Binder mutations against an EthD domain-containing protein

Target sequence: MTDTTSGERPPRQHCITAGAEPIKLGSMLFTLVEPHRGQEVAYNRWYERDHFYSGCMIGPYQFAGKRFVATARLKALRHPGSAAVTGADGRGSYLALYWVLEGYHDVWNRWAVDQVKALHKAGRMFAARDHVHTLLYRYAWEHSRQPDGLPSELALDHPSAGLVAVFTDRADDVSAESFEAWYRSEHLPALLPGTAARLVVAADPLPLLVDAPGDVPRTEADDRRQLTLWFLDDDPATAWDEVVAGHERALEKSGMASVVAAMGFIPTIPGTDTYTDELWGDGQ

Starting minibinder: SSEKAKELREDLEEIREEMEEIAEELIEKYNPSPEQRERARELMEEEFQKVIMAFIILYKLYDDEEEKKEVVEEASERFLFKLAAKAQLILR

Computed backbone of the complex, before any changes:
Amino acid sequence: MTDTTSGERPPRQHCITAGAEPIKLGSMLFTLVEPHRGQEVAYNRWYERDHFYSGCMIGPYQFAGKRFVATARLKALRHPGSAAVTGADGRGSYLALYWVLEGYHDVWNRWAVDQVKALHKAGRMFAARDHVHTLLYRYAWEHSRQPDGLPSELALDHPSAGLVAVFTDRADDVSAESFEAWYRSEHLPALLPGTAARLVVAADPLPLLVDAPGDVPRTEADDRRQLTLWFLDDDPATAWDEVVAGHERALEKSGMASVVAAMGFIPTIPGTDTYTDELWGDGQ
Amino acid sequence: SSEKAKELREDLEEIREEMEEIAEELIEKYNPSPEQRERARELMEEEFQKVIMAFIILYKLYDDEEEKKEVVEEASERFLFKLAAKAQLILR
């Protein structure tokens, strides 16, 4: 924006609805957090009653957001473990996902970083938690169980019963194009019918801004690593064998990639402390 | 205070009306099925619950009246965008 001296301003965001092009998911924020022991309730309340809005949902071009939680029972399902993603097995309790409109990642990302800095200055940030995997992702592709089924753009507004985040590392001799083609043309059309997996959204890592907050780890993007988000009609524990294990078996047989981590989550229940006493299996 | 509660209610009523206007415009444009209309109504209600929470929180977090007006207005525009974007996907 180098010339605003003419007094012209961009169209207001909502003014594009009547004749607007279809919205498209362009990028997302994946933020996986571990509250400090003894601070689970305070963290959950702060996030859902302050930060979800003040730090996130009021932002420009961000059009959806949803929080999920991994209880001890869901952490027990993680395979082969989560340490390669979370730094230690059993870490990573609260996941928040935010959808950003295609074409507006840089505008949104600048706002998000500046907003967190402002909230820090105002004393509105919660210190008693760790980011265990917080990274930006570029939307890559999707596959819905049904041809006219749930699109990625509506995924966070659909009342999914569960979510599985799967991290894969593509084999050295497999191109990103052939890996996508295998998923979309062969694997997912064969796997998803008759299962609880309604929608799979794939995304590739993006770097954080240089001046991102210091408490967010600076994870280098791995050009072979891909995230797939599996939106489920059922609890991940119920769907695990047919969806997650089935996917891993097919992936291993294909030689396309290896599973780094598969991690199950369920939606939080806003307005409640539900699940805050279930994050770890040690009596908290 | 009762003055803040009245102001909050007026802000919520205003954005609710704007949300309904957006839905009416899209329904007229796309003439959607009864099933699409019901899903859009559910979306509108879910979005409005988020607006209620956002406005309550912004009223608590910002004490300066001028700053509060600015952030509520910005939030309103951004929530209307969210609704319009998603309702269009449902209704077209």

All structures and binding outcomes here were computed, not measured.

1. Glu73Asp with Ala85Ile came out ahead of the starting design in the prediction. On binder helix 3, Ala85 had touched only target Ile23, whereas Ile85 also reached Thr17, Phe63 and Leu101. Asp73 gained a backbone hydrogen bond to target Arg9. Better filling of a hydrophobic patch was a plausible cause, although neither mutation was tested alone. This variant became the parent sequence.

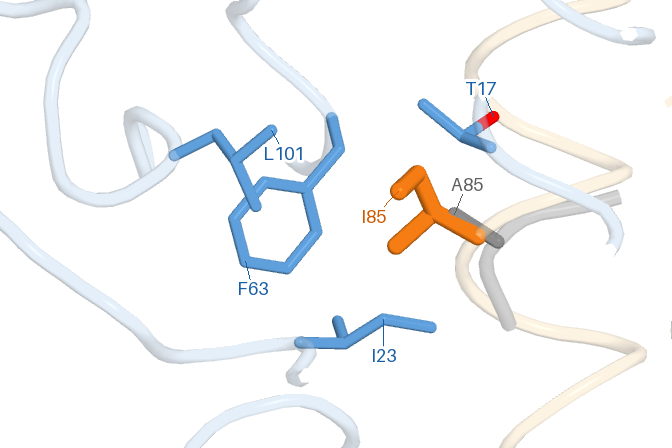
Ala85Ile, with the old side chain gray, the new one orange, and target Thr17, Ile23, Phe63 and Leu101 blue. The close-ups each come from a single predicted structure, whose polar contacts are dashed; the text counts only contacts that most of the models share.

2. Lys29Ser with Phe81Arg made predicted binding much weaker. On helix 3, Phe81 had rested against target Gln13, Tyr61 and Leu101; arginine kept only Tyr61, and the binder shifted. Ser29, on helix 1, lost just a marginal contact with target Gly19. A charge probably suited the ring's largely nonpolar site poorly, but the two effects were not separated.

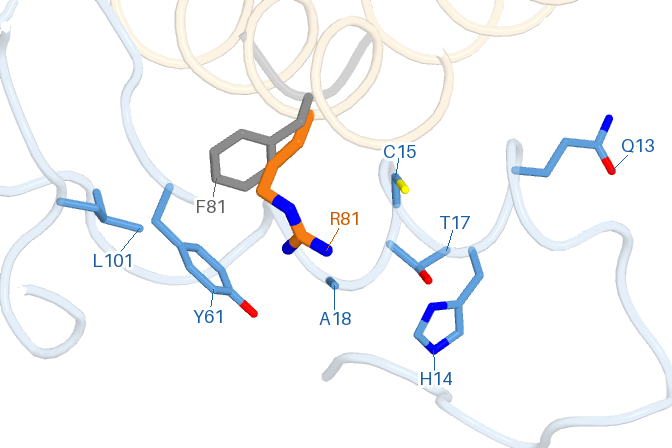
Phe81Arg beside target Gln13, Tyr61 and Leu101.

3. Lys50Ala with Arg92Val fell far behind the parent sequence in the prediction. Lys50, on helix 2, had lain against target Tyr53 and formed a salt bridge with Asp157. Alanine lost the bridge and only grazed the ring. The binder's terminal Arg92 had little contact to lose, making position 50 the likelier cause.

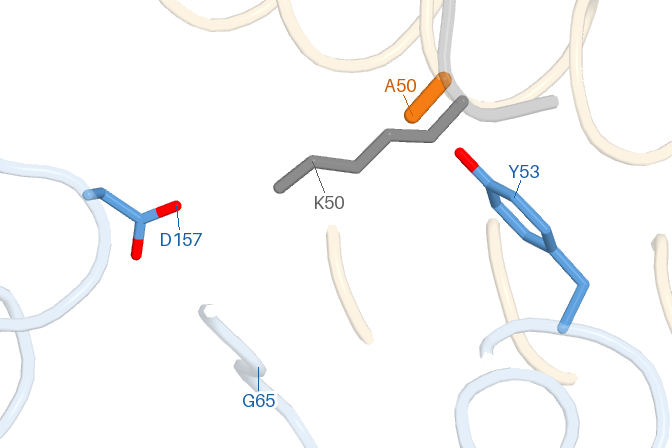
Lys50Ala near target Tyr53 and Asp157.

4. With Phe79Leu, predicted binding was weaker. The helix 3 phenylalanine had packed against target Met57, which the smaller leucine scarcely reached. Binder Lys86 and Ile90 also lost contact with target Leu154, suggesting that the ring helped seat the helix.

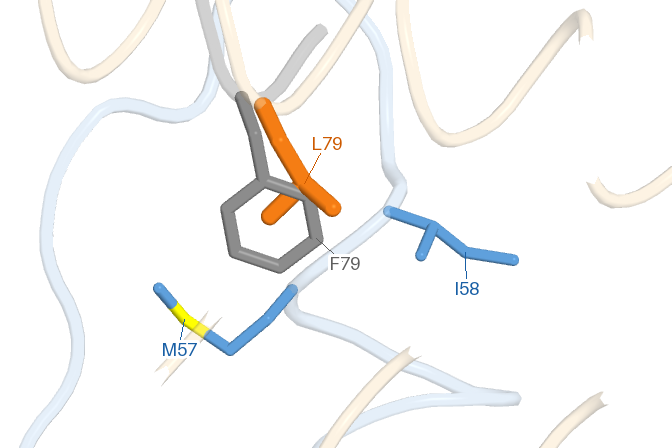
Phe79Leu beside target Met57 and Ile58.

5. Leu26Val came out behind in the prediction. Neither side chain at this helix 1 position touched the target consistently. Elsewhere, binder Leu61 gained contact with target Asp50 and binder Lys86 lost packing with target Phe63, but the contacts did not clearly explain the result.

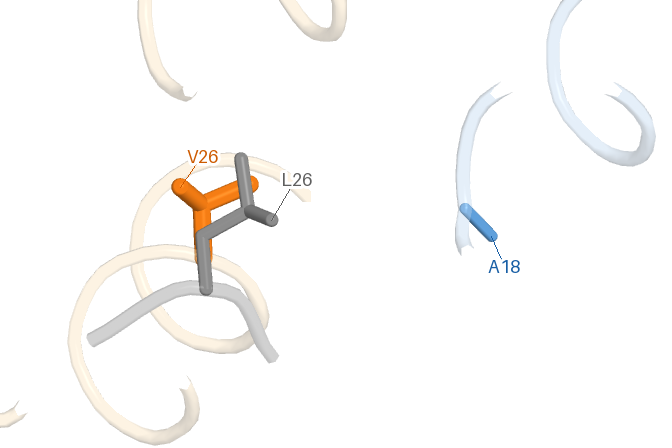
Leu26Val with target Ala18.

6. Ala75Ser with Ile85Lys, both on helix 3, gave much weaker predicted binding. Lys85 kept target Ile23 and hydrogen-bonded to the Glu21 backbone, but gave up Thr17, Phe63 and Leu101. Binder position 75 made no lasting contact in either form. The likelier problem was therefore a charged side chain at the hydrophobic patch, though an effect of serine on the helix remained possible.

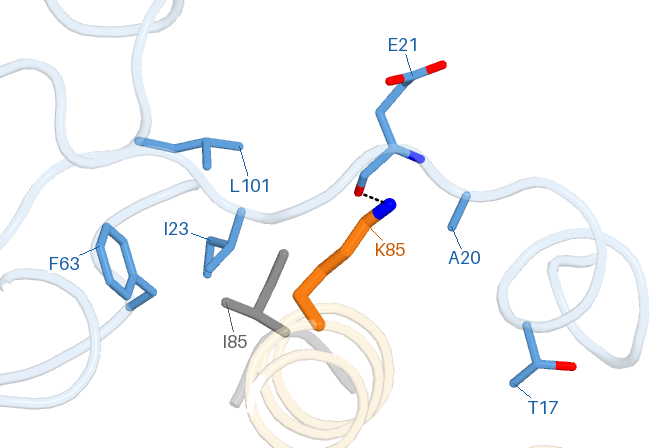
Ile85Lys among target Glu21, Ile23, Phe63 and Leu101.

7. Leu61His made predicted binding stronger. On helix 2, leucine had simply leaned against target Arg124; histidine packed against and hydrogen-bonded to both Asp50 and Arg124. Its ring can donate and accept hydrogen bonds, which probably suited this charged pair. Binder Ile57 and Leu58 also gained contact with target Ser54. This variant became the parent sequence.

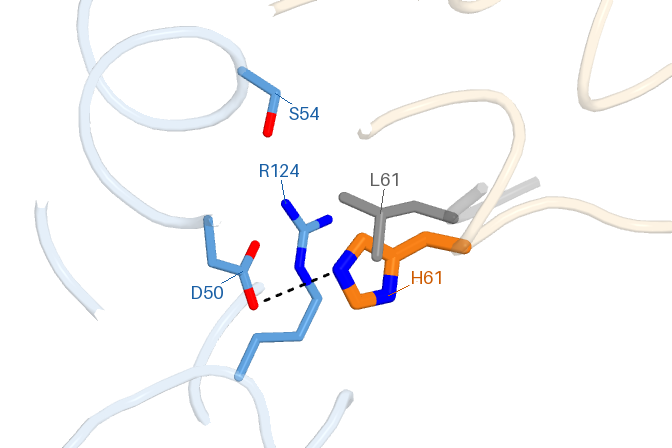
Leu61His with target Asp50, Ser54 and Arg124.

8. Glu77Val left predicted binding about the same. The helix 3 glutamate had only brushed target Arg9, while valine packed against Arg12. Binder Asp73 also formed a salt bridge with that same Arg12. These additions brought no evident benefit, and the mutation was not kept.

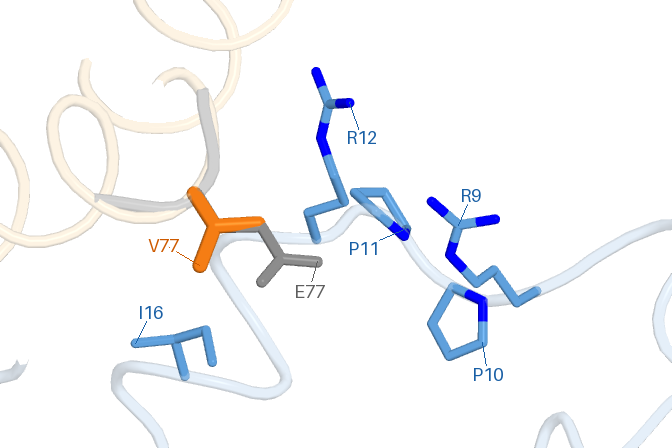
Glu77Val near target Arg9 and Arg12.

9. Glu18Asp finished roughly level with the parent sequence in the prediction and was set aside. On helix 1, a glancing contact with target Arg12 became packing and a salt bridge. The cost of removing water from the charges may have offset their attraction.

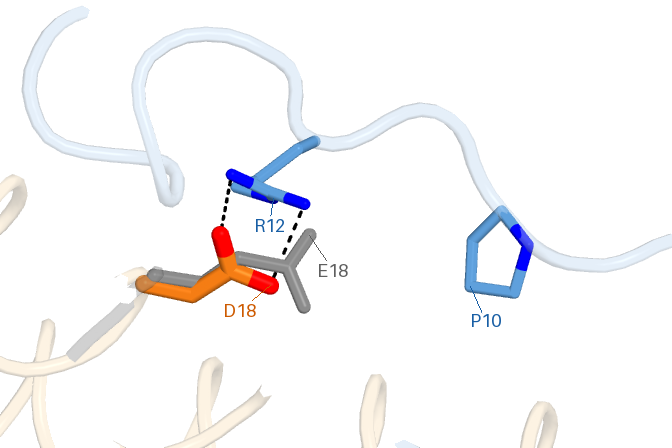
Glu18Asp beside target Pro10 and Arg12.

10. For Met53Pro with Gln88Arg, predicted binding was much weaker. Position 53 on helix 2 lost its packing against target Tyr53, and binder Lys50 lost its bridge to target Asp157. Proline lacks a backbone amide hydrogen and may have distorted the helix. On helix 3, Arg88 retained target Ile23 while adding a salt bridge to Glu21 and hydrogen bonds to the Ala18 and Ala20 backbones. These did not rescue the pair, and arginine's own effect stayed unknown.

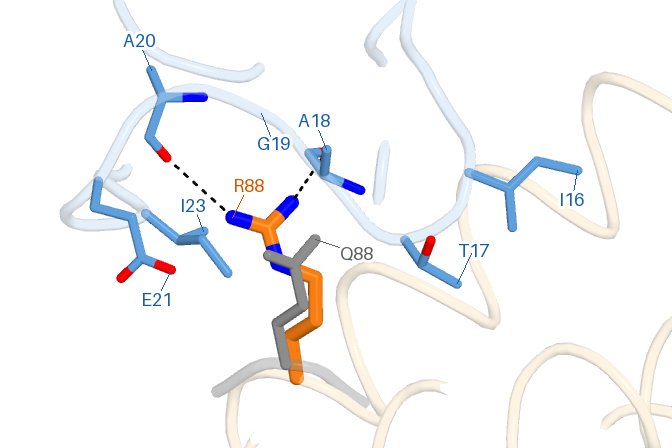
Gln88Arg with target Ala18, Ala20, Glu21 and Ile23.

11. Ile85Leu made little difference to predicted binding. Leucine covered target Ile23, Phe63 and Leu101, as isoleucine did in the parent sequence. The patch appeared to accept either shape of bulky aliphatic side chain. Ile85 was retained.

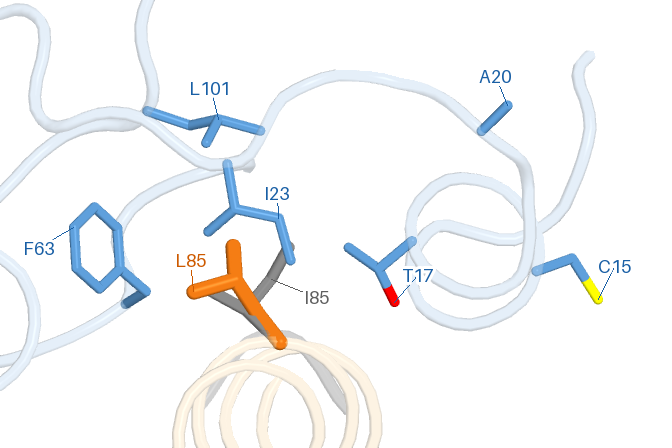
Ile85Leu among target Ile23, Phe63 and Leu101.

12. Lys82Ala came out about even in the prediction. The helix 3 lysine had hydrogen-bonded to the backbones of target Met57 and Gln62 and packed against Met57 and Phe63. Alanine kept only Phe63, so the lost interactions apparently contributed little on balance. The parent sequence stayed unchanged.

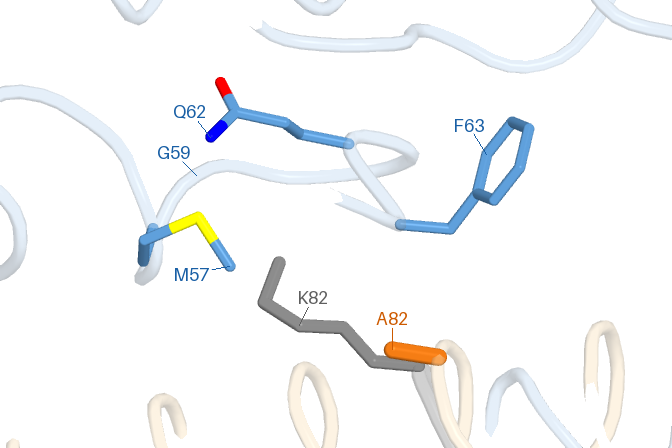
Lys82Ala near target Met57, Gln62 and Phe63.

13. Met53Leu with Ala54Arg landed far behind in the prediction. Both original helix 2 residues had packed against target Tyr53. Leu53 made no stable contact, and Arg54 instead reached target Phe52 and the Glu48 backbone. Binder Lys50 also lost target Tyr53, and binder Ile57 lost target Asp50 and Ser54. Arginine may have been too large for alanine's place, but leucine could have contributed too.

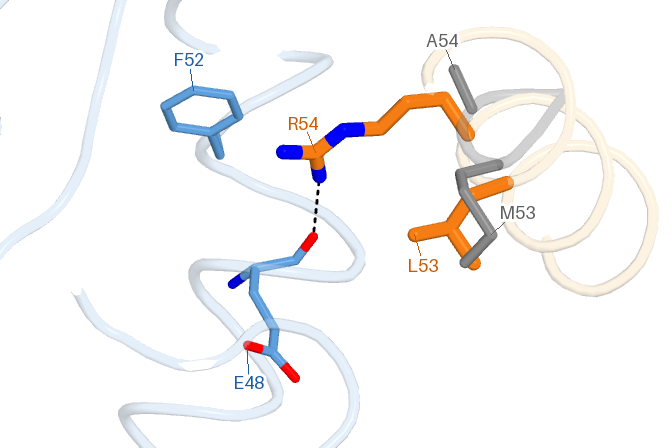
Ala54Arg and Met53Leu near target Glu48 and Phe52, with the old binder overlaid on the new pose.

14. Arg78Asn with Gln88Lys, both on helix 3, left predicted binding essentially unchanged. Asparagine preserved arginine's hydrogen bond to the target Ile58 backbone and its contact with Pro60. Lys88 kept target Ile23 and added a salt bridge to Glu21, while binder Ile85 lost target Leu101. The mutations may have been individually neutral or may have cancelled out; neither was kept.

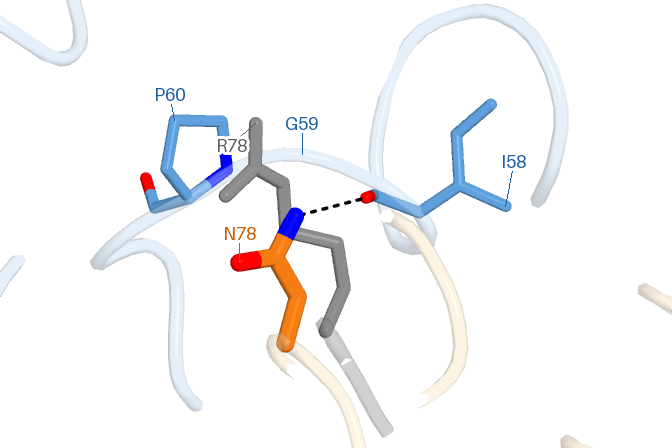
Arg78Asn beside target Ile58, Gly59 and Pro60.

The best design carried Leu61His, Glu73Asp and Ala85Ile. It came out far ahead of the start in the prediction, with a confidently modelled interface.

Final sequence: SSEKAKELREDLEEIREEMEEIAEELIEKYNPSPEQRERARELMEEEFQKVIMAFIILYKHYDDEEEKKEVVDEASERFLFKLAIKAQLILR

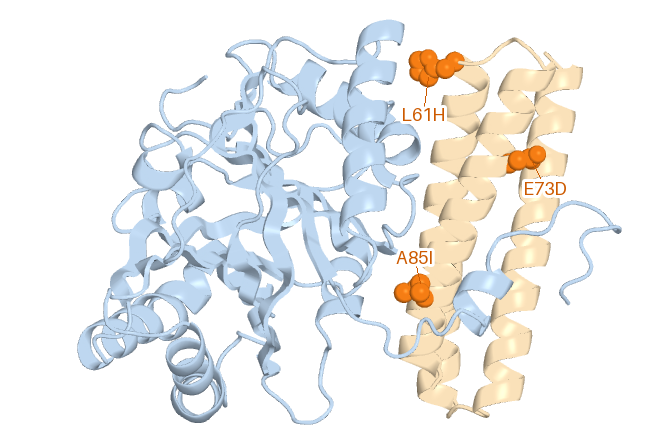
The final complex, with the target pale blue, the binder pale orange, and the side chains changed from the start as orange spheres.

Overall, the predictions favored an interface carried by binder helices 2 and 3. On helix 2, they favored histidine at 61, bonding to target Asp50 and Arg124, the only gain traced to a single mutation. Paired mutations supported keeping Lys50 opposite target Asp157, with Met53 and a small Ala54 against target Tyr53. On helix 3, they favored isoleucine or leucine at 85 against target Ile23, Phe63 and Leu101, and aromatic rings at binder positions 79 and, less certainly, 81. Binder Lys86, Leu89 and Ile90 met target Leu154 but were never varied, while binder Asp73 held no steady contact in the final model.

The predictions disfavored shrinking binder Leu26 or Phe79, as well as variants that removed Lys50, put a positive charge at 81 or 85, or disturbed 53 and 54. Extra salt bridges to target Arg12 or Glu21 came with no predicted gain.